An aspartate on a strand of the phage head closure protein from Eubacteriales puts a negative charge in the midst of this binding site, with leucine, isoleucine and phenylalanine side chains around it. The binder is a nanobody, numbered sequentially along its chain. Every structure and binding effect here is a computational prediction rather than a laboratory measurement.

Target: MWDEVIELGNYIETIVHGEVIQTLEWTTIFANKKSVRQSEFYEARNLGLKPELVFEVHSFEFNNNEKIRFPIGVNGKEYDIIRAYDKGEKTELTVTSFTGGEV

Starting nanobody: QVQLVESGGGSVQAGGSLRLSCAASGNTSSLNFMGWFRQGPGKEREGVASIFIRSGNTYYTDSVKGRFTISQDNAKNTIYLQMNSLKPEDTAMYFCAGVASDGYGGPGFDDIDYWGRGTQVTVSS

Co-folded model of the target and the binder:
Amino acid sequence: MWDEVIELGNYIETIVHGEVIQTLEWTTIFANKKSVRQSEFYEARNLGLKPELVFEVHSFEFNNNEKIRFPIGVNGKEYDIIRAYDKGEKTELTVTSFTGGEV
Amino acid sequence: QVQLVESGGGSVQAGGSLRLSCAASGNTSSLNFMGWFRQGPGKEREGVASIFIRSGNTYYTDSVKGRFTISQDNAKNTIYLQMNSLKPEDTAMYFCAGVASDGYGGPGFDDIDYWGRGTQVTVSS
């Protein structure tokens, strides 16, 4: 049972007037929202990261994406994907939110 | 393969500032994540600050928030760590680290692909 709709983000490169530019493309998928496991939390903190949520998705949907947006849409909250855990048919994506260097 | 070279370490009195640099060379387009780690005397290596290269989003361990700033210059394939209000407990060897775009894995975060040699920071009281 999938209980959420999220957007997976991937940076693509395009050539515009001879310059390479990067744009962020979003793909809408189903997901289950889950809590961060305690071991994952401590390991991520040792890397200076603060995991916030886990989204479980079909493994086929994940293709080394770098971002999640949830709720969907331009006003949704953007997260960085800091770990993908492949469980076979499903993949758990651990995410953290950007805080912009806050104190 | 990627090489990471740190610079900018040194000795400073408490309250002082230092700026570390880490220049990346080689197949740098493969990097999606870079960061700074440190290891103090008799301590385990710990994360300090990190940056996602394409988004520019930054993350900090709690003990350095408000004092340290990580930034990047993509034209030079270089990240920086501006360290202000330094304390004696910031004394450590500081290492640059990098992760390639295909480095995501299973449980655990032992997916650092590249390490620099380190640069020493010493803060005296």

That aspartate is the target's Asp80, and it begins hydrogen-bonded to Asn57 and Tyr59 in the nanobody's CDR2. The nanobody's framework meets a helix carrying the target's Asn46 and Leu47, while CDR3 runs along the target's Ile81 to Ala84. Each mutant is compared with the parent sequence, the best design up to that point.

Changing aspartate 102 to phenylalanine in CDR3 improves predicted binding. The aspartate has no steady partner, whereas the ring lies against the target's Ile82 and Arg83. Burying that surface apparently outweighs the contacts that the binder's Phe109 gives up with Glu43, Ala44 and Ile82. Phe102 joins the parent sequence.

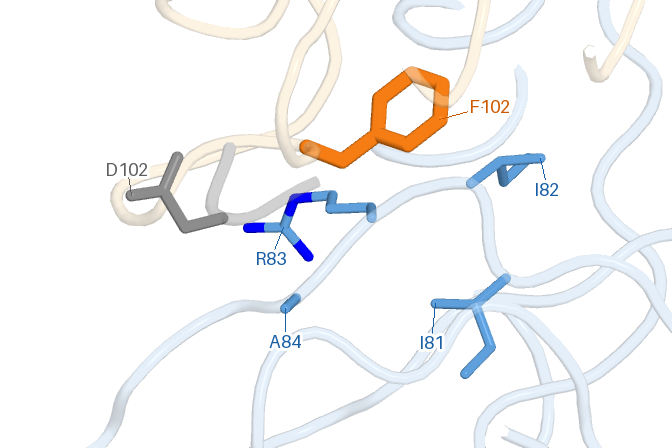
Aspartate 102 (old side chain, gray) to phenylalanine (new, orange), with target residues Ile81 to Ala84 in blue. Only one of the repeated predictions is pictured each time, with dashes for its possible hydrogen bonds; the text goes by what most predictions agree on, which may be fewer bonds.

Tyrosine 59 to tryptophan is computed to be strongly unfavorable. The tyrosine rests on the target's Leu49, Thr96 and Phe98 and hydrogen-bonds to Asp80. The mutant cannot be placed reliably, perhaps because the larger indole fits poorly here.

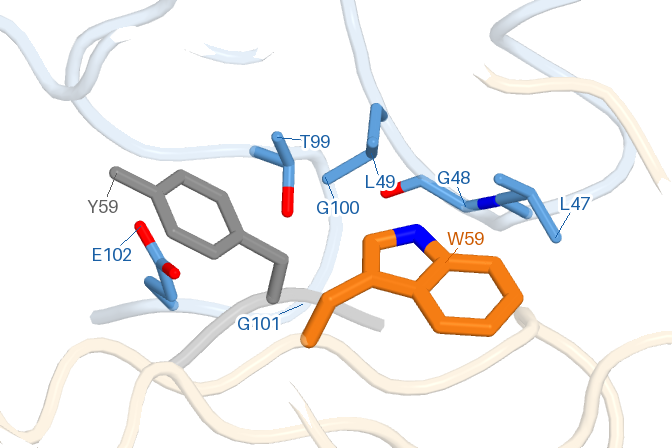
Tyrosine 59 to tryptophan, near the target's Leu47, Gly48 and Leu49.

With serine 55 to tyrosine, in CDR2, predicted binding is greatly reduced. The serine only grazes the target's Tyr11 and Asp80, and the mutant finds no convincing orientation. A light contact need not mean there is room for a ring.

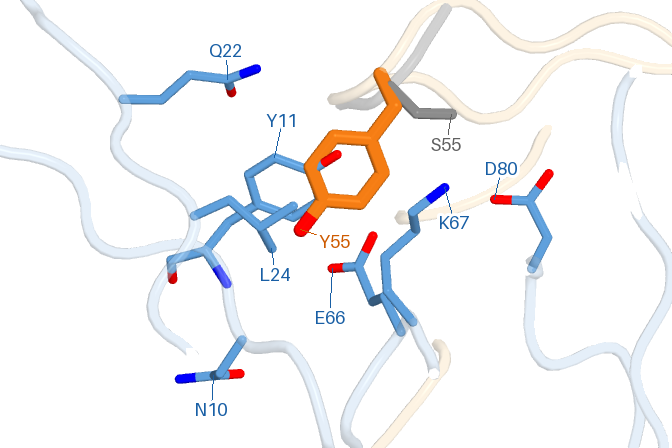
Serine 55 to tyrosine, among the target's Tyr11, Glu66, Lys67 and Asp80.

Serine 55 to methionine, paired with serine 101 to aspartate in CDR3, comes out far behind in the prediction. Ser101 only brushes the target's Asn64, and the mutant has no dependable placement. Crowding at 55 would fit the tyrosine result, though the new charge may contribute.

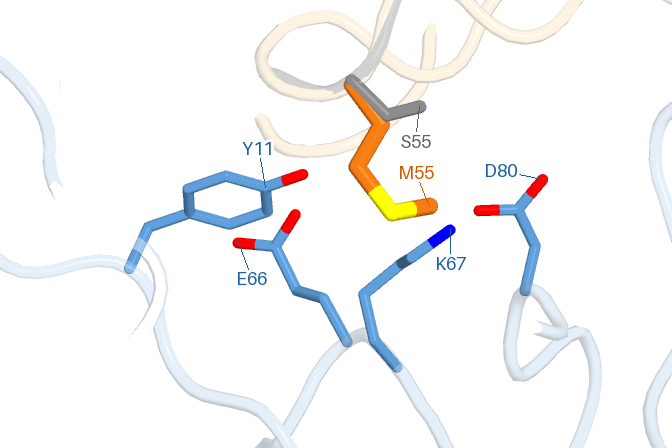
Serine 55 to methionine, beside the target's Tyr11, Lys67 and Asp80.

Asparagine 57 to glutamine sharply reduces predicted binding. The asparagine hydrogen-bonds to the target's Asp80 and leans on Phe98. Glutamine offers the same amide one carbon farther out, yet the complex becomes uncertain, suggesting that reach matters as much as chemistry.

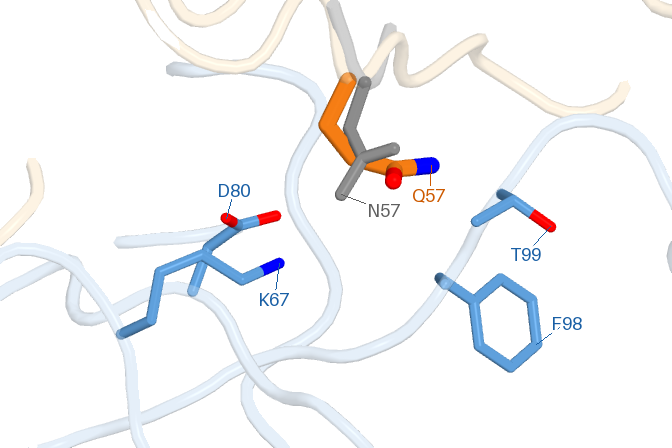
Asparagine 57 to glutamine, with the target's Lys67, Asp80 and Phe98.

After glycine 103 to alanine, in CDR3, predicted binding is essentially unchanged. The glycine skims the target's Arg83 and Ala84, and the alanine skims only Ala84. The binder's Tyr59 picks up Ser97, but the methyl itself seems to bury little, and the parent sequence stays.

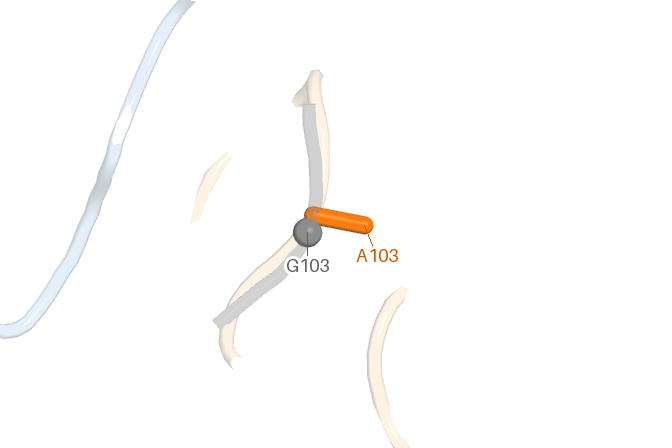
Glycine 103 to alanine, with no target residue near enough to draw.

Tyrosine 59 to asparagine with tyrosine 104 to asparagine comes out about level in the prediction. Position 59 keeps the target's Leu49 but loses Asp80, Thr96 and Phe98, and 104, in CDR3, leaves Tyr85 and Asp86. The binder's Arg54 and Asn57 also shed some packing. In possible compensation, its Ser55 bonds to Asp80 and its Phe52 reaches Thr96. Neither substitution is kept.

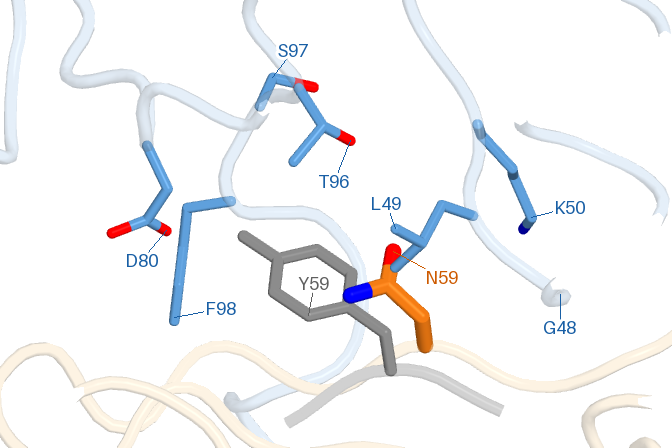
Tyrosine 59 to asparagine, near the target's Leu49, Asp80, Thr96 and Phe98.

Combining serine 55 to methionine with glycine 105 to glutamate is computed to be very unfavorable. Gly105, in CDR3, sits lightly against the target's Arg83 and Tyr85. A glutamate might pair with that arginine, but no trustworthy complex emerges, and the bulk at 55 could be enough to explain this.

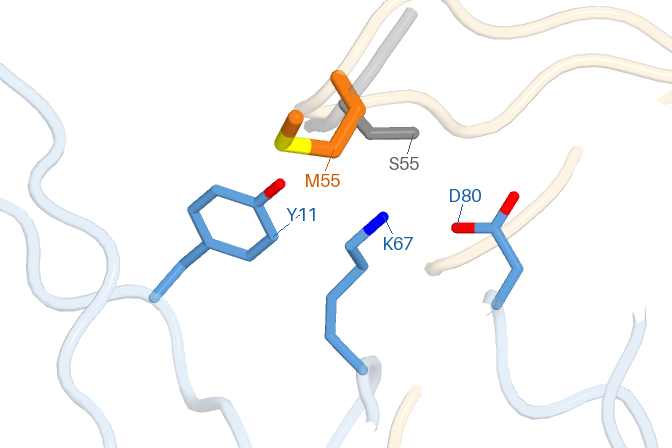
Serine 55 to methionine, facing the target's Tyr11, Lys67 and Asp80.

Phenylalanine 52 to leucine together with tyrosine 59 to methionine greatly reduces predicted binding. In the parent sequence, Phe52 covers the target's Asp80 and Ile82, and Tyr59 spans Leu49 to Phe98. The mutant's position is unresolved; aliphatic chains may be poor stand-ins for these CDR2 rings, though their effects cannot be separated.

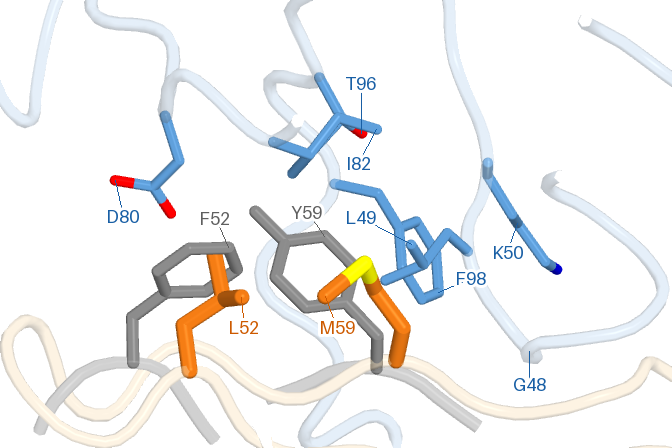
Phenylalanine 52 to leucine and tyrosine 59 to methionine, over the target's Leu49, Asp80 and Ile82.

The mutant with arginine 54 to tyrosine and alanine 100 to histidine falls far behind in the prediction. Arg54, in CDR2, lies along the target's Tyr11, bonds to Gln22 through the backbone and forms a salt bridge with Glu66. Ala100, in CDR3, has no steady contact. No reliable arrangement is found, and losing the charge pair is a plausible cause.

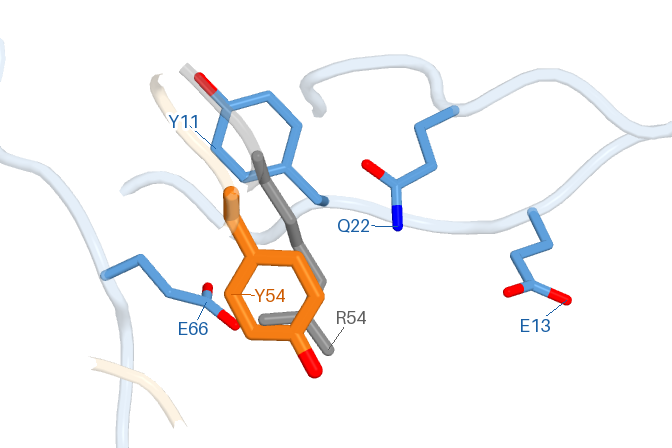
Arginine 54 to tyrosine, with the target's Tyr11, Gln22 and Glu66.

In CDR1, asparagine 32 to leucine with phenylalanine 33 to tyrosine is computed to be favorable. Leu32 settles against the target's Glu66, which the asparagine hardly reaches. Tyr33 retains the ring's contact with Leu49 and adds a hydrogen bond to the Ile82 backbone. The binder's Phe102 also gains Phe62 and Ile81, so the benefit may be spread around. Both substitutions are carried forward.

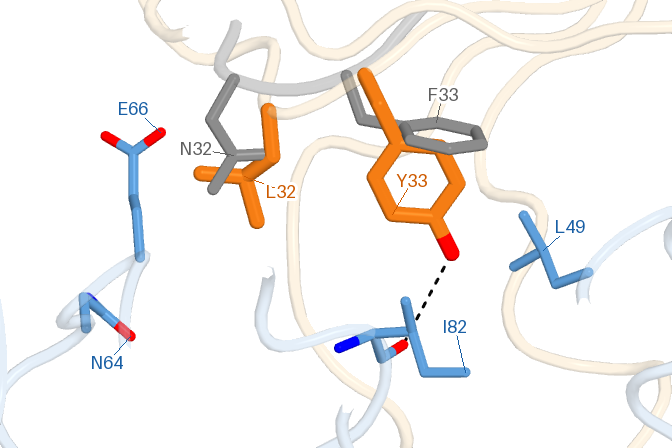
Asparagine 32 to leucine and phenylalanine 33 to tyrosine, near the target's Leu49, Glu66 and Ile82.

When asparagine 57 to leucine, glycine 103 to tryptophan, phenylalanine 109 to arginine and aspartate 111 to tyrosine come together, predicted binding is severely reduced. The CDR3 residues being replaced touch the target faintly or not at all, while Asn57 bonds to its Asp80, as leucine cannot. With no credible complex, that loss is only one suspect.

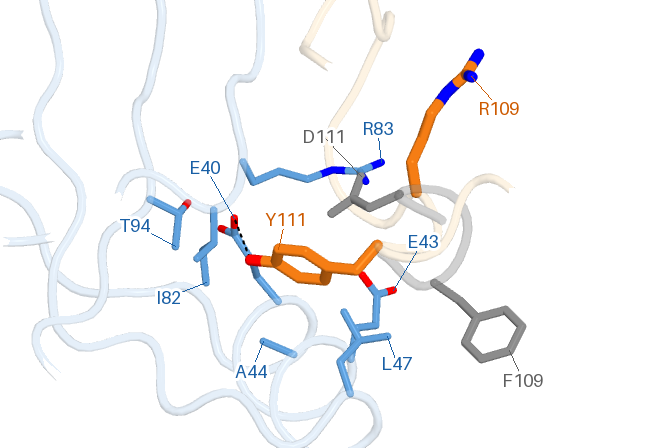
Phenylalanine 109 to arginine and aspartate 111 to tyrosine, near the target's Glu43, Leu47 and Arg83.

Serine 50 to asparagine with phenylalanine 109 to glutamine comes out ahead in the prediction. Ser50, in CDR2, scarcely meets the target's Leu49; the asparagine packs against it and hydrogen-bonds to the Leu47 backbone. Position 109 trades faint contacts with Glu43 and Leu47 for one with Arg83. The new bond is the likelier explanation, but is not tested alone. Both enter the parent sequence.

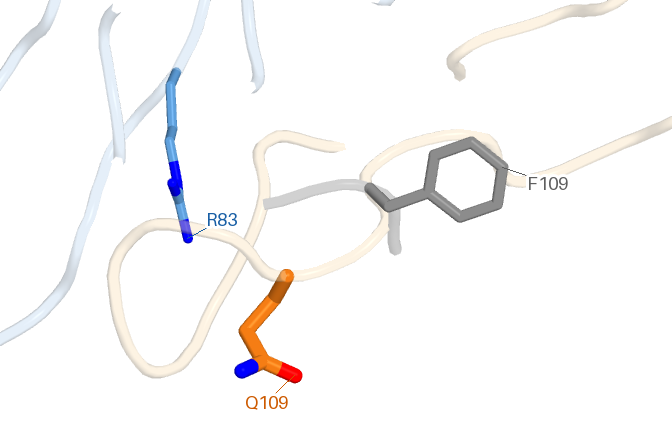
Phenylalanine 109 to glutamine, beside the target's Arg83.

Asparagine 50 to glutamate plus phenylalanine 102 to glutamate is computed to be highly unfavorable. Asn50 bonds to the target's Leu47 backbone, and Phe102 now nestles among Phe62, Asn64 and Ile81 to Ala84. The mutant has no well-defined placement, probably because carboxylates are costly to bury against these largely nonpolar surfaces.

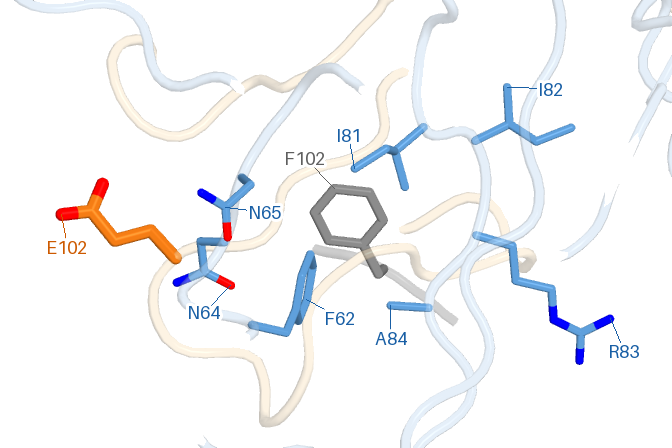
Phenylalanine 102 to glutamate, among the target's Phe62, Asn64 and Ile81 to Ala84.

For tyrosine 59 to phenylalanine with tyrosine 104 to valine, predicted binding is much reduced. Phe59 keeps the target's Leu49, Thr96 and Ser97 but loses Asp80 and Phe98. Val104 leaves Asp86, and the binder's Ile112 slips off Leu47, although its Ser55 bonds to Asp80. The asparagine pair also gives up the tyrosine hydroxyl and stays level, so these contacts do not fully explain the drop.

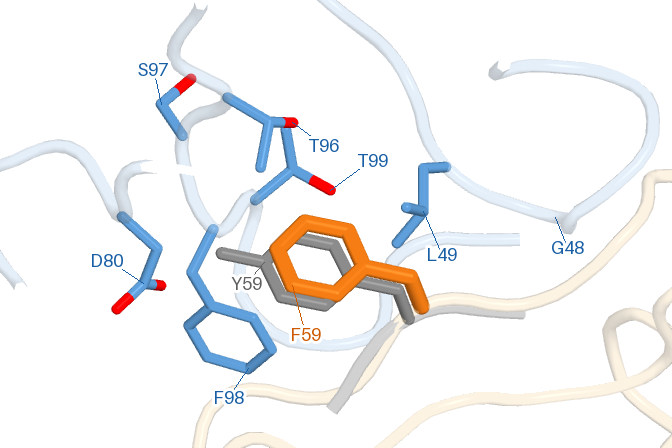
Tyrosine 59 to phenylalanine, with the target's Leu49, Asp80, Thr96 and Phe98.

Tyrosine 33 to aspartate with asparagine 57 to valine lands far behind in the prediction. One substitution removes a ring from the target's Leu49, and the other removes an amide from Asp80. Either could account for the mutant's uncertain position.

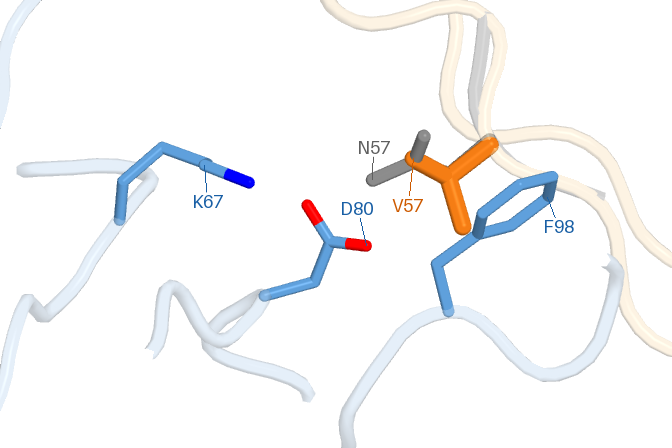
Asparagine 57 to valine, near the target's Lys67, Asp80 and Phe98.

Threonine 28 to isoleucine, valine 99 to proline, tyrosine 104 to serine and proline 107 to glycine together improve predicted binding. Positions 28, in CDR1, and 99, in CDR3, make no steady contact before or after. Position 104 leaves the target's Asp86, and 107 leaves Arg37 and Tyr85, both keeping only glancing contacts. The binder's Ser55 gains a bond to Asp80, but it does so in mutants that fare no better than their parent sequence. The contacts leave the gain unexplained; moving a proline may reshape CDR3. All four are kept.

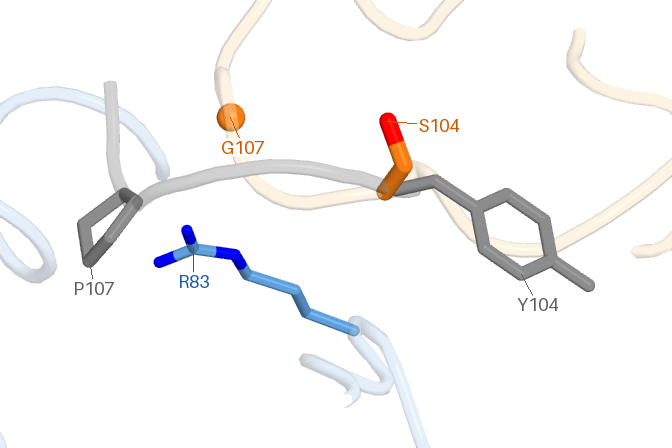
Tyrosine 104 to serine and proline 107 to glycine, near the target's Arg83.

That mutant is the best design overall, with a confidently modelled interface and predicted binding far ahead of the start: QVQLVESGGGSVQAGGSLRLSCAASGNISSLLYMGWFRQGPGKEREGVANIFIRSGNTYYTDSVKGRFTISQDNAKNTIYLQMNSLKPEDTAMYFCAGPASFGSGGGGQDDIDYWGRGTQVTVSS

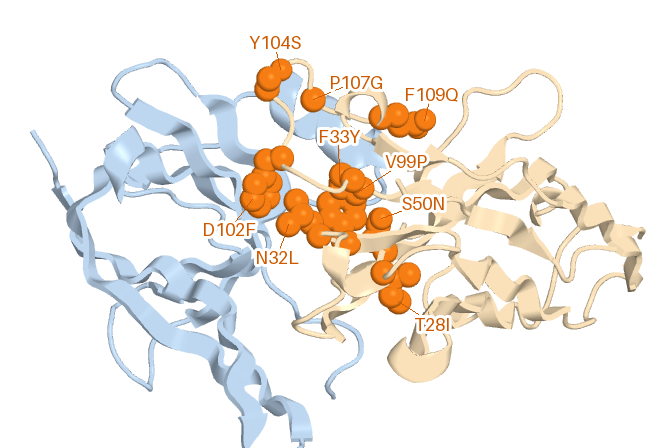
The final complex, with the target pale blue, the binder pale orange and the substituted side chains as orange spheres.

The predictions favor a binder that surrounds the target's Asp80 with well-fitted hydrogen-bond donors: a small serine at 55, asparagine at 57 and tyrosine at 59, although a mutant with asparagine at 59 holds level. They favor a phenylalanine at 102 against the target's Phe62 and Ile81 to Ala84, the one gain traced to a single substitution. The best design also sets rings at 33 and 52 on the target's Leu49 and Ile82, bonds Asn50 to the Leu47 backbone, and meets Glu66 with Leu32 and the charge of Arg54. Positions 104 and 109 need not be aromatic.

The predictions argue against bulk at 55, a longer or nonpolar side chain at 57, and tryptophan at 59. Less certainly, since these come only in combinations, they discourage losing the charge at 54 or placing acids at 33, 50 and 102.